Side chains at the interface of a minibinder and a bacterial acylphosphatase

The surface that this binder covers on its target, a bacterial acylphosphatase, consists mainly of two helices and the loops beside them. It mixes hydrophobic side chains with acidic and basic ones, and several glycines leave the backbone exposed. The binder is a 71-residue miniprotein with three helices and a long loop between the second and third.

Target sequence: MKGPDMKAIRCQIRGHVQGVGFRYSARERAADLGLTGWVRNISGGRVEVFAQGESGMVDVFVTWLHDGPTAARVDHVDEVPANVDQRFAAFEIRV

Starting binder sequence: VKLTFMEQLERLAFLLRNETDPRKKARIRKQIREVLRRYQAAPPIPTPPDPDAPPEEREAWIRRYGRRAYQ

Predicted structure:
Amino acid sequence: MKGPDMKAIRCQIRGHVQGVGFRYSARERAADLGLTGWVRNISGGRVEVFAQGESGMVDVFVTWLHDGPTAARVDHVDEVPANVDQRFAAFEIRV
Amino acid sequence: VKLTFMEQLERLAFLLRNETDPRKKARIRKQIREVLRRYQAAPPIPTPPDPDAPPEEREAWIRRYGRRAYQ
């Protein structure tokens, strides 16, 4: 599982990003890219994401986060490096 | 030879990681977004109702989107 290519990121996404299918679109996209982690709505109308996996696919996923689903308007993505957490075996929507 | 969806993304991710010029990085990111957009075949599935919403709302959502949401 571990390799030099693995990385993890935590993002907070601001804009019109709640109520637009963002969390479900993020889960679908992360699964396509082989990533694990989670996505949730948080206060202030934001979405929070933790994603981990192959470094290049994490970069692709973060690039997608700047667009989101068609109905979303993403104004800003705050990206913070995180540590890989082997407890996550899938990409899930959290409450 | 045409590249698969994942092969295209892997190549673009490699280019992005090795590029230092912000303008060139922006073009690579745009290409990544274009590949991801072309791969998407169905409209996004709406967020399901919250767990504390009336049960009929969740049941209606499952009826309309359940196959797609769990494929």

All structures and binding changes here come from a computational model, and none is measured. Each variant is made from, and compared with, the parent sequence, meaning the best design up to that point. Substitutions are always in the binder, and residues of the target are marked as such.

The first variant, P46Q, replaces a proline in the long loop that only grazes target Y24. Predicted binding is essentially unchanged, and the parent sequence stays. The glutamine cannot be placed with confidence, but the result suggests that the proline's slight contact contributes little.

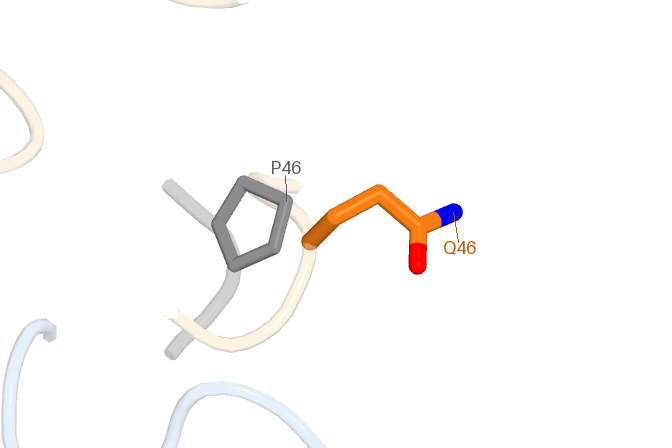
P46Q laid onto the parent's pose, with the old side chain gray and the new one orange; target residues, blue in the close-ups, are here too distant to be drawn. Dashes in these pictures mark polar contacts in a single prediction; some don't hold up in repeat predictions, and the text doesn't count them.

A13Y changes an alanine in helix 1 that rests against target G56. This variant underperforms in silico and is set aside. There is no reliable model of its complex, so the reason is an inference: alanine facing glycine lets two helices approach closely, probably leaving no room for an aromatic ring.

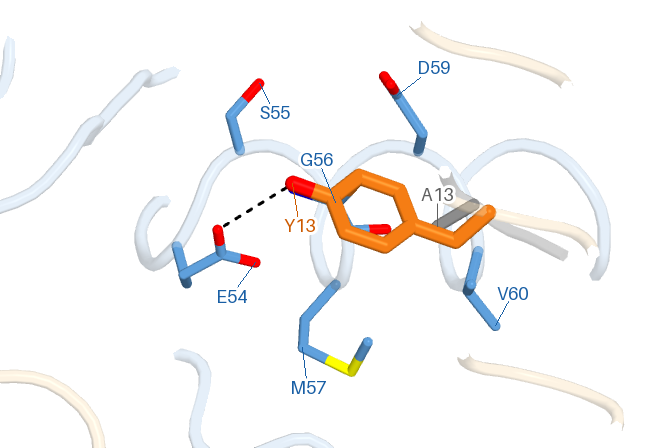
A13Y with target E54, S55, G56, M57, D59 and V60.

T47M and W61Y come together. T47, in the loop, lies against target Y24, while W61, in helix 3, has no consistent contact with the target. The pair leaves predicted binding about the same and is not kept. Where the new side chains sit is uncertain. Both positions may be tolerant, although opposing effects could also cancel.

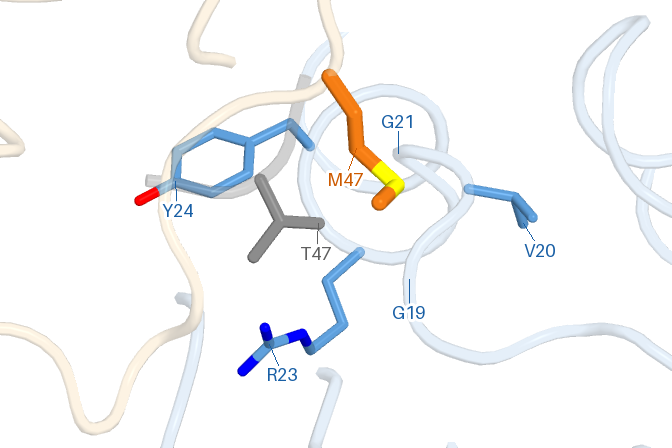
T47M laid onto the parent's pose, near target G19, V20, G21, R23 and Y24.

R33G removes a helix 2 side chain that packs against target T63 and D67 and forms a salt bridge with the latter. Predicted binding is reduced, so R33 stays. No dependable pose emerges, but glycine can supply neither the packing nor the charge, and its flexibility may also loosen the helix.

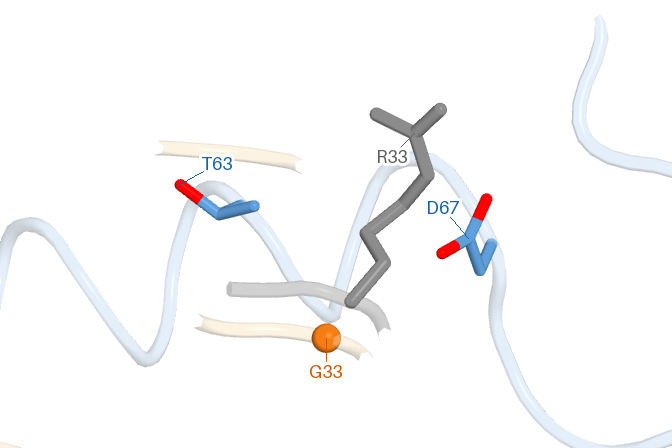
R33G with target T63 and D67.

One turn along helix 2, L36V alters a leucine nestled among target R29, V60 and W64. The variant underperforms the parent sequence in silico and is dropped. Its pose is unresolved. Valine is also hydrophobic, but it is shorter and branches next to the backbone, so it probably falls short of the surface that leucine reaches.

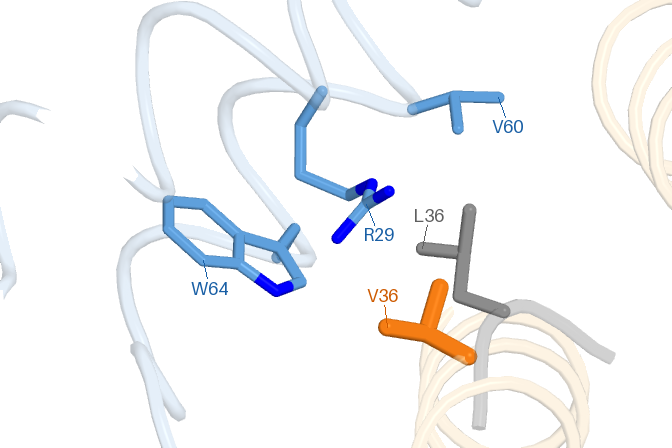
L36V with target R29, V60 and W64.

Y39Q replaces a helix 2 tyrosine that brushes target R29 and D32. There is no appreciable change in predicted binding, and the parent sequence stands. The glutamine forms a hydrogen bond with target R29, and the binder shifts on the target. In this setting the bond may only make up for what the shift or the loss of the ring costs.

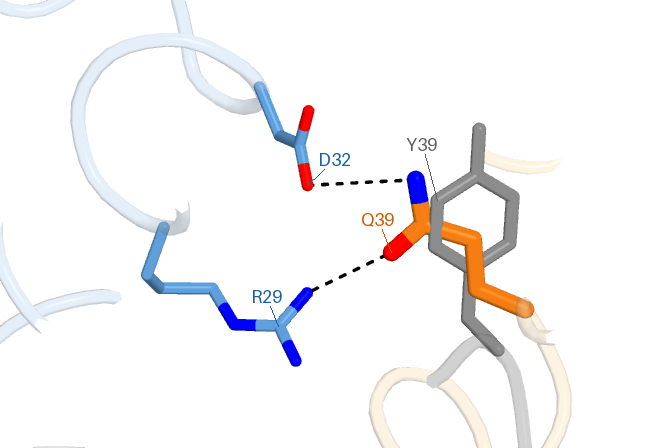
Y39Q with target R29 and D32.

A13W returns to the helix 1 alanine that faces target G56. Predicted binding is reduced, and alanine is retained. The tryptophan has no trustworthy placement, but the result agrees with that for tyrosine: this spot appears too tight for a large ring.

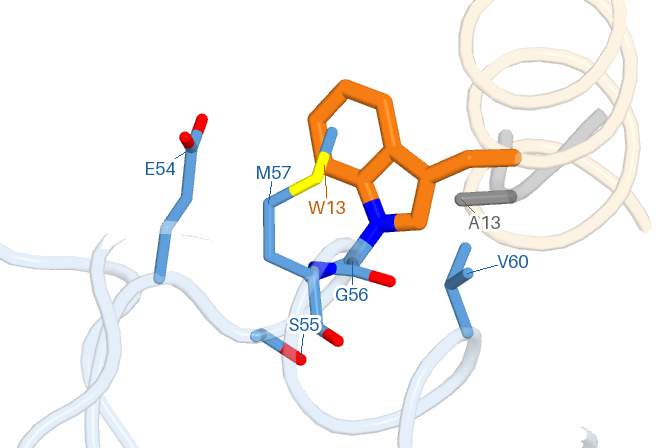
A13W with target E54, S55, G56, M57 and V60.

The next variant combines P43R in the loop with R64E in helix 3. Neither original residue holds a steady contact with the target. Predicted binding is greatly improved, and this variant becomes the parent sequence. R43 forms a salt bridge with target D32, while E64 lightly touches target T70. The pose shifts as well: binder E56 gains a salt bridge with target R23, binder A60 meets target G21, and binder Q40 takes over from L36 in packing against target R29. The gain plausibly reflects the new charge pairs and a better-seated helix 3, but it cannot be assigned to either substitution alone.

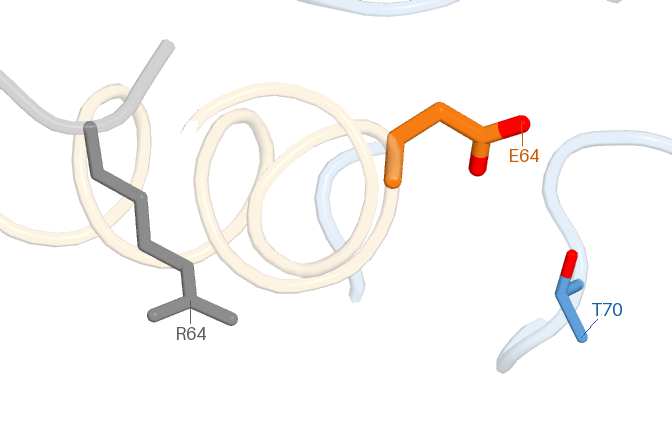
R64E near target T70, with the earlier binder laid onto the variant's pose.

M6W is paired with Y65M. M6, in helix 1, packs against target M57, and Y65, in helix 3, skims target Y24 and R29. In silico the variant underperforms by a wide margin and is discarded. No reliable structure explains this. Tryptophan may crowd the helix 1 contact, the tyrosine may be missed, or both.

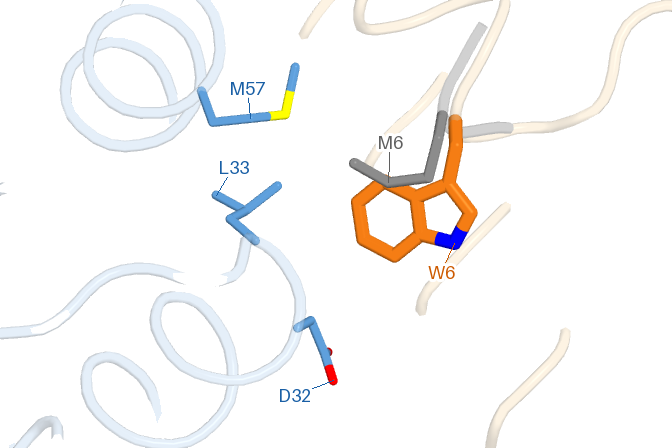
M6W with target D32, L33 and M57.

A13D and Q40Y change the alanine opposite target G56 and the helix 2 glutamine that lies against target R29. Predicted binding is sharply reduced, so neither is carried forward. The pose is uncertain. Burying a charge in the close approach at position 13 would probably be costly, which fits the other larger residues tried there, but the tyrosine may share the blame.

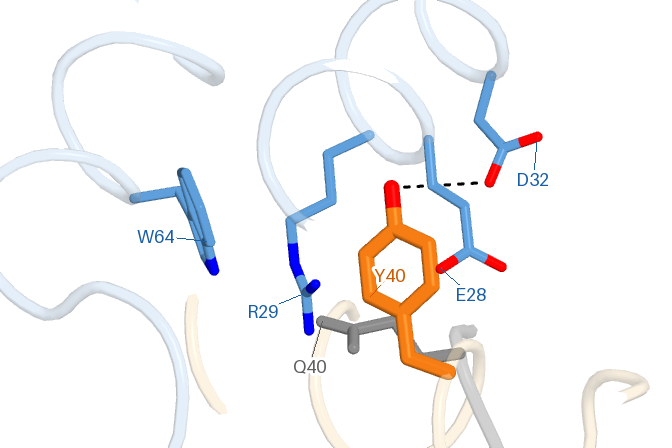
Q40Y with target E28, R29, D32 and W64.

Y39Q is now made in the parent sequence carrying R43 and E64, where the tyrosine packs against target D32. This time predicted binding is improved, and the variant becomes the parent sequence. Q39 again forms a hydrogen bond with target R29. Binder L36 regains its packing against that arginine and bonds to it through the backbone, and binder Y65 gains a hydrogen bond with target E28. In exchange, binder R17 loses its links to target S55 and D59, and binder Q40 its packing against target R29. The same substitution was neutral earlier, so its value seems to depend on the pose set by the surrounding residues.

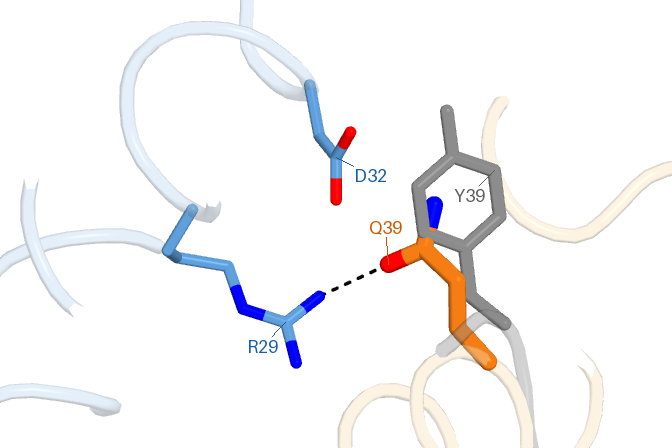
Y39Q in the binder carrying R43 and E64, with target R29 and D32.

R63A shortens a helix 3 arginine that makes only glancing contact with target G19, V20, G21 and A71. The variant outperforms the parent sequence in silico and takes its place. The alanine itself barely reaches target T70 and A71, and the gains lie nearby. Binder E56 forms a hydrogen bond with the backbone of target G21, binder A60 packs against the same glycine, and binder E64 against target P69. Removing a long, poorly engaged side chain probably lets helix 3 settle onto these loops.

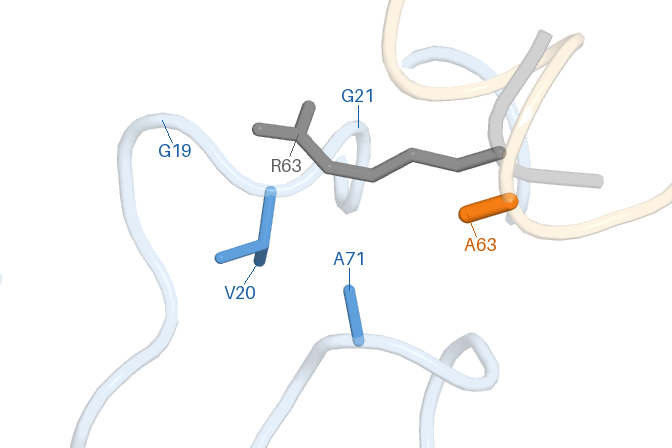
R63A with target G19, V20, G21 and A71.

E57R reverses the charge of a helix 3 residue that leans on target Y24. Predicted binding stays about level, and E57 is kept. The arginine still packs against the tyrosine, although it brings a positive charge near target R27. The contact may rely more on the side chain's hydrocarbon stem than on its charged tip.

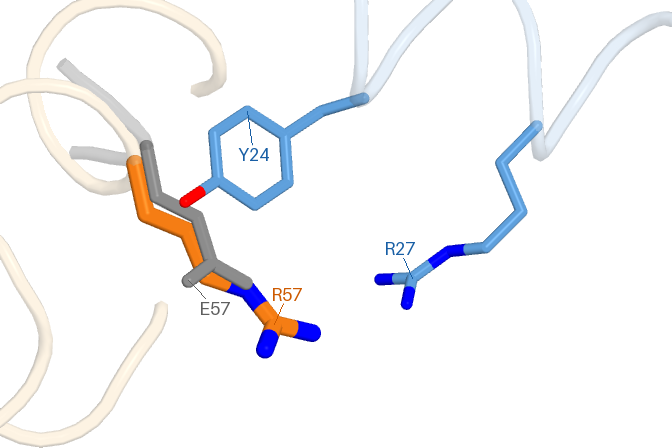
E57R with target Y24 and R27.

R43Q and E64R are made together. In the loop, R43 packs against target E28 and forms salt bridges with target E28 and D32, despite the nearby positive charge of target R29. In helix 3, E64 rests on target P69 and forms hydrogen bonds with the backbone and side chain of target T70. The variant underperforms severely in silico and is rejected. Q43 only grazes target D32, R64 sits near the like charge of target R29, and binder E56 loses its bond to target G21. Lost attraction and added repulsion may both contribute.

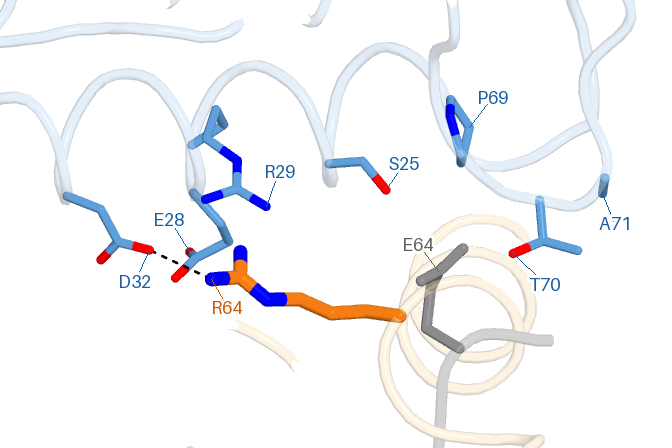
E64R with target S25, E28, R29, D32, P69, T70 and A71.

Q39R replaces the helix 2 glutamine that forms a hydrogen bond with target R29. Predicted binding is strongly reduced, and glutamine stays. The arginine makes a salt bridge with target D32, and the helix 1 contacts rearrange, but binder L36 loses its backbone bond to target R29 and binder R43 its packing against target E28. The new salt bridge apparently cannot repay this disruption, perhaps because R43 already engages the same aspartate.

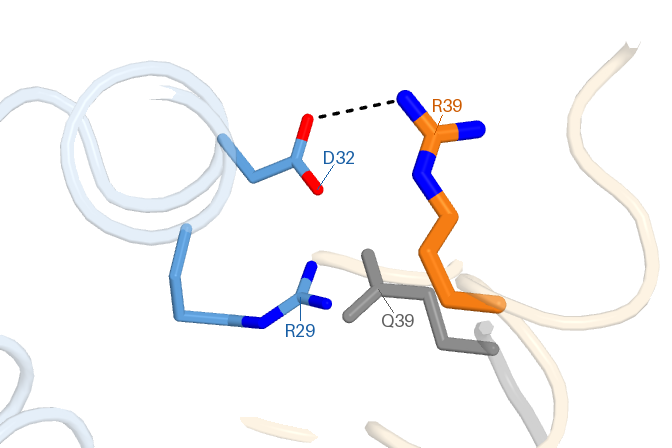
Q39R with target R29 and D32.

R43E reverses the charge of the loop arginine that bridges to target E28 and D32. The result is a large reduction in predicted binding, so the parent sequence is retained. The glutamate pairs with target R29 but faces both of those acidic residues. Binder L36 loses its backbone bond to target R29, and binder E56 loses its packing against target G19 and its bond to target G21. This single substitution suggests that the two acids, more than the neighboring arginine, determine which charge suits position 43.

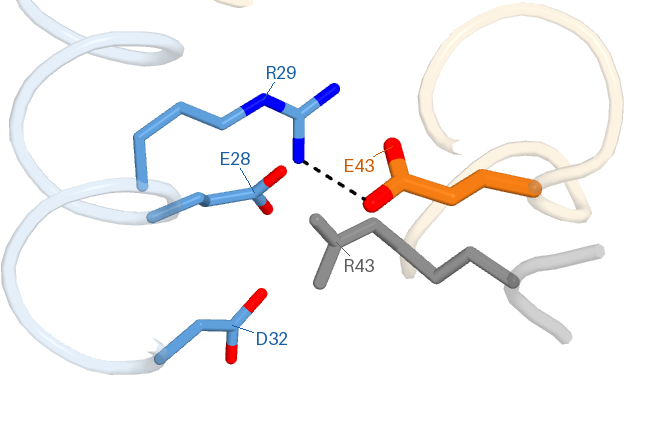
R43E with target E28, R29 and D32.

Y65H changes the helix 3 tyrosine that forms a hydrogen bond with target E28. This variant underperforms markedly in silico and is not kept. Histidine scarcely touches the glutamate, binder E56 and E57 no longer pack against target Y24, and the bond from binder E56 to target G21 disappears. Histidine can form hydrogen bonds, but it is probably too short to make this one and hold helix 3 in place.

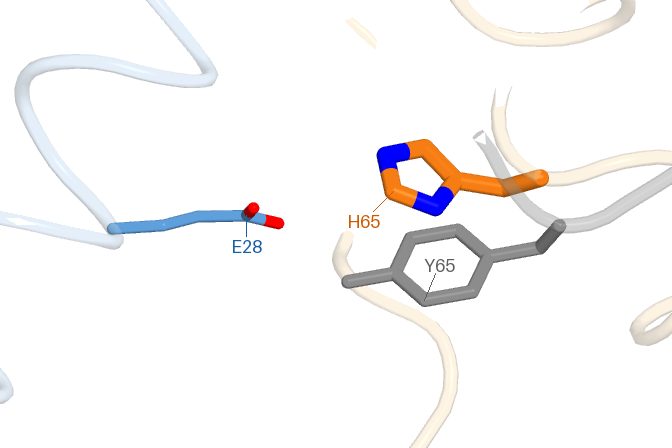
Y65H with target E28.

L9V and L16F both lie in helix 1, where L9 packs against target V60 and L16 just reaches target D59. Predicted binding is greatly reduced, and both leucines remain. V9 contacts target M57 and V60, while F16 finds no steady partner. Some contacts appear elsewhere, including binder W61 against target Y24, but binder E56 loses its packing against target G19, its bond to target G21 and its salt bridge with target R23. Changes in helix 1 may tilt the whole binder, though the roles of the two substitutions cannot be separated.

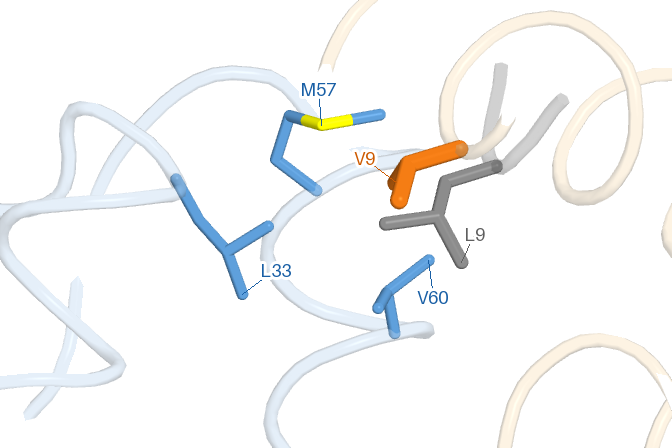
L9V with target L33, M57 and V60.

Q40R is combined with E57T. Q40, in helix 2, lightly touches target E28 and R29, and E57, in helix 3, packs against target Y24. In silico the pair underperforms heavily and is dropped. R40 makes only faint contact with target R29, G68, P69 and T70, and T57 barely reaches target Y24. Binder R43 loses its packing against target E28, and binder E56 again loses contacts with target G19 and G21. Threonine may be too short where glutamate and arginine both serve, or R40 may disturb the pose.

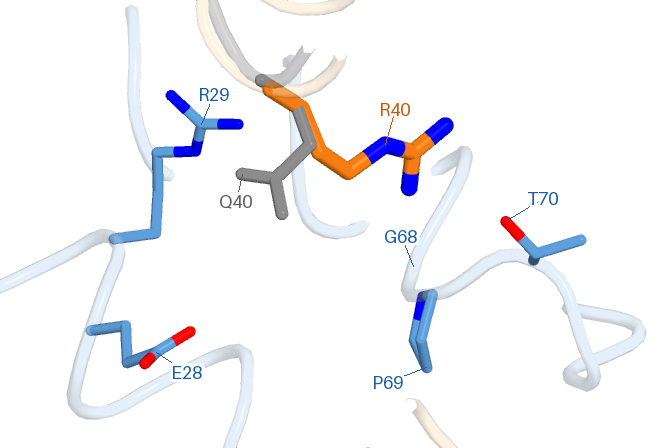
Q40R with target E28, R29, G68, P69 and T70.

The best design overall carries Y39Q, P43R, R63A and R64E. Its predicted binding is greatly improved over the start, and its interface is modelled with confidence.

Final binder sequence: VKLTFMEQLERLAFLLRNETDPRKKARIRKQIREVLRRQQAARPIPTPPDPDAPPEEREAWIAEYGRRAYQ

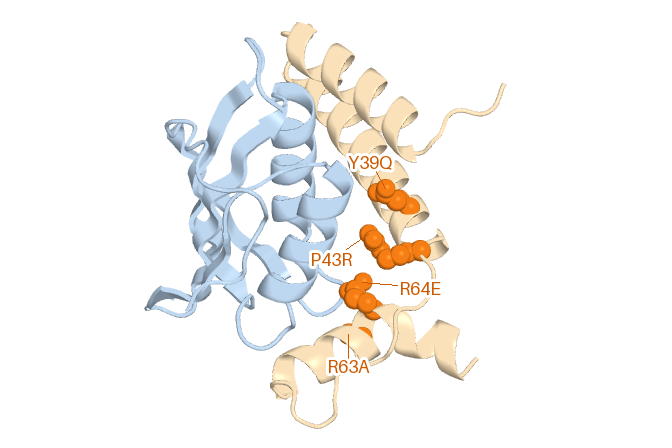
The final complex, with the target pale blue, the binder pale orange and the side chains that differ from the start as orange spheres.

Against the target's helices, the predictions favor closely fitted hydrophobic side chains: alanine at binder position 13 opposite target G56, leucine at 36 against target R29, V60 and W64, and, in the modelled interface, binder L9 and I32 over target V60. Around this patch they favor arginine at 33 for target D67, arginine at 43 for target E28 and D32, and, once R43 and E64 are present, glutamine at 39 for target R29.

Along helix 3, the predictions favor a small residue at 63 and tyrosine at 65 to reach target E28, while position 57 accepts a long side chain of either charge. Glutamate at 64 fits target P69 and T70, although it is never changed alone. Binder E56 is never substituted, but its modelled hold on the target loop from G19 to G21 loosens in many of the poorest variants, which suggests an anchoring role. The changes to avoid, by these predictions, are bulk at 13, shorter side chains at 33, 36 or 65, arginine at 39 and negative charge at 43, even though those last two each offer a new salt bridge.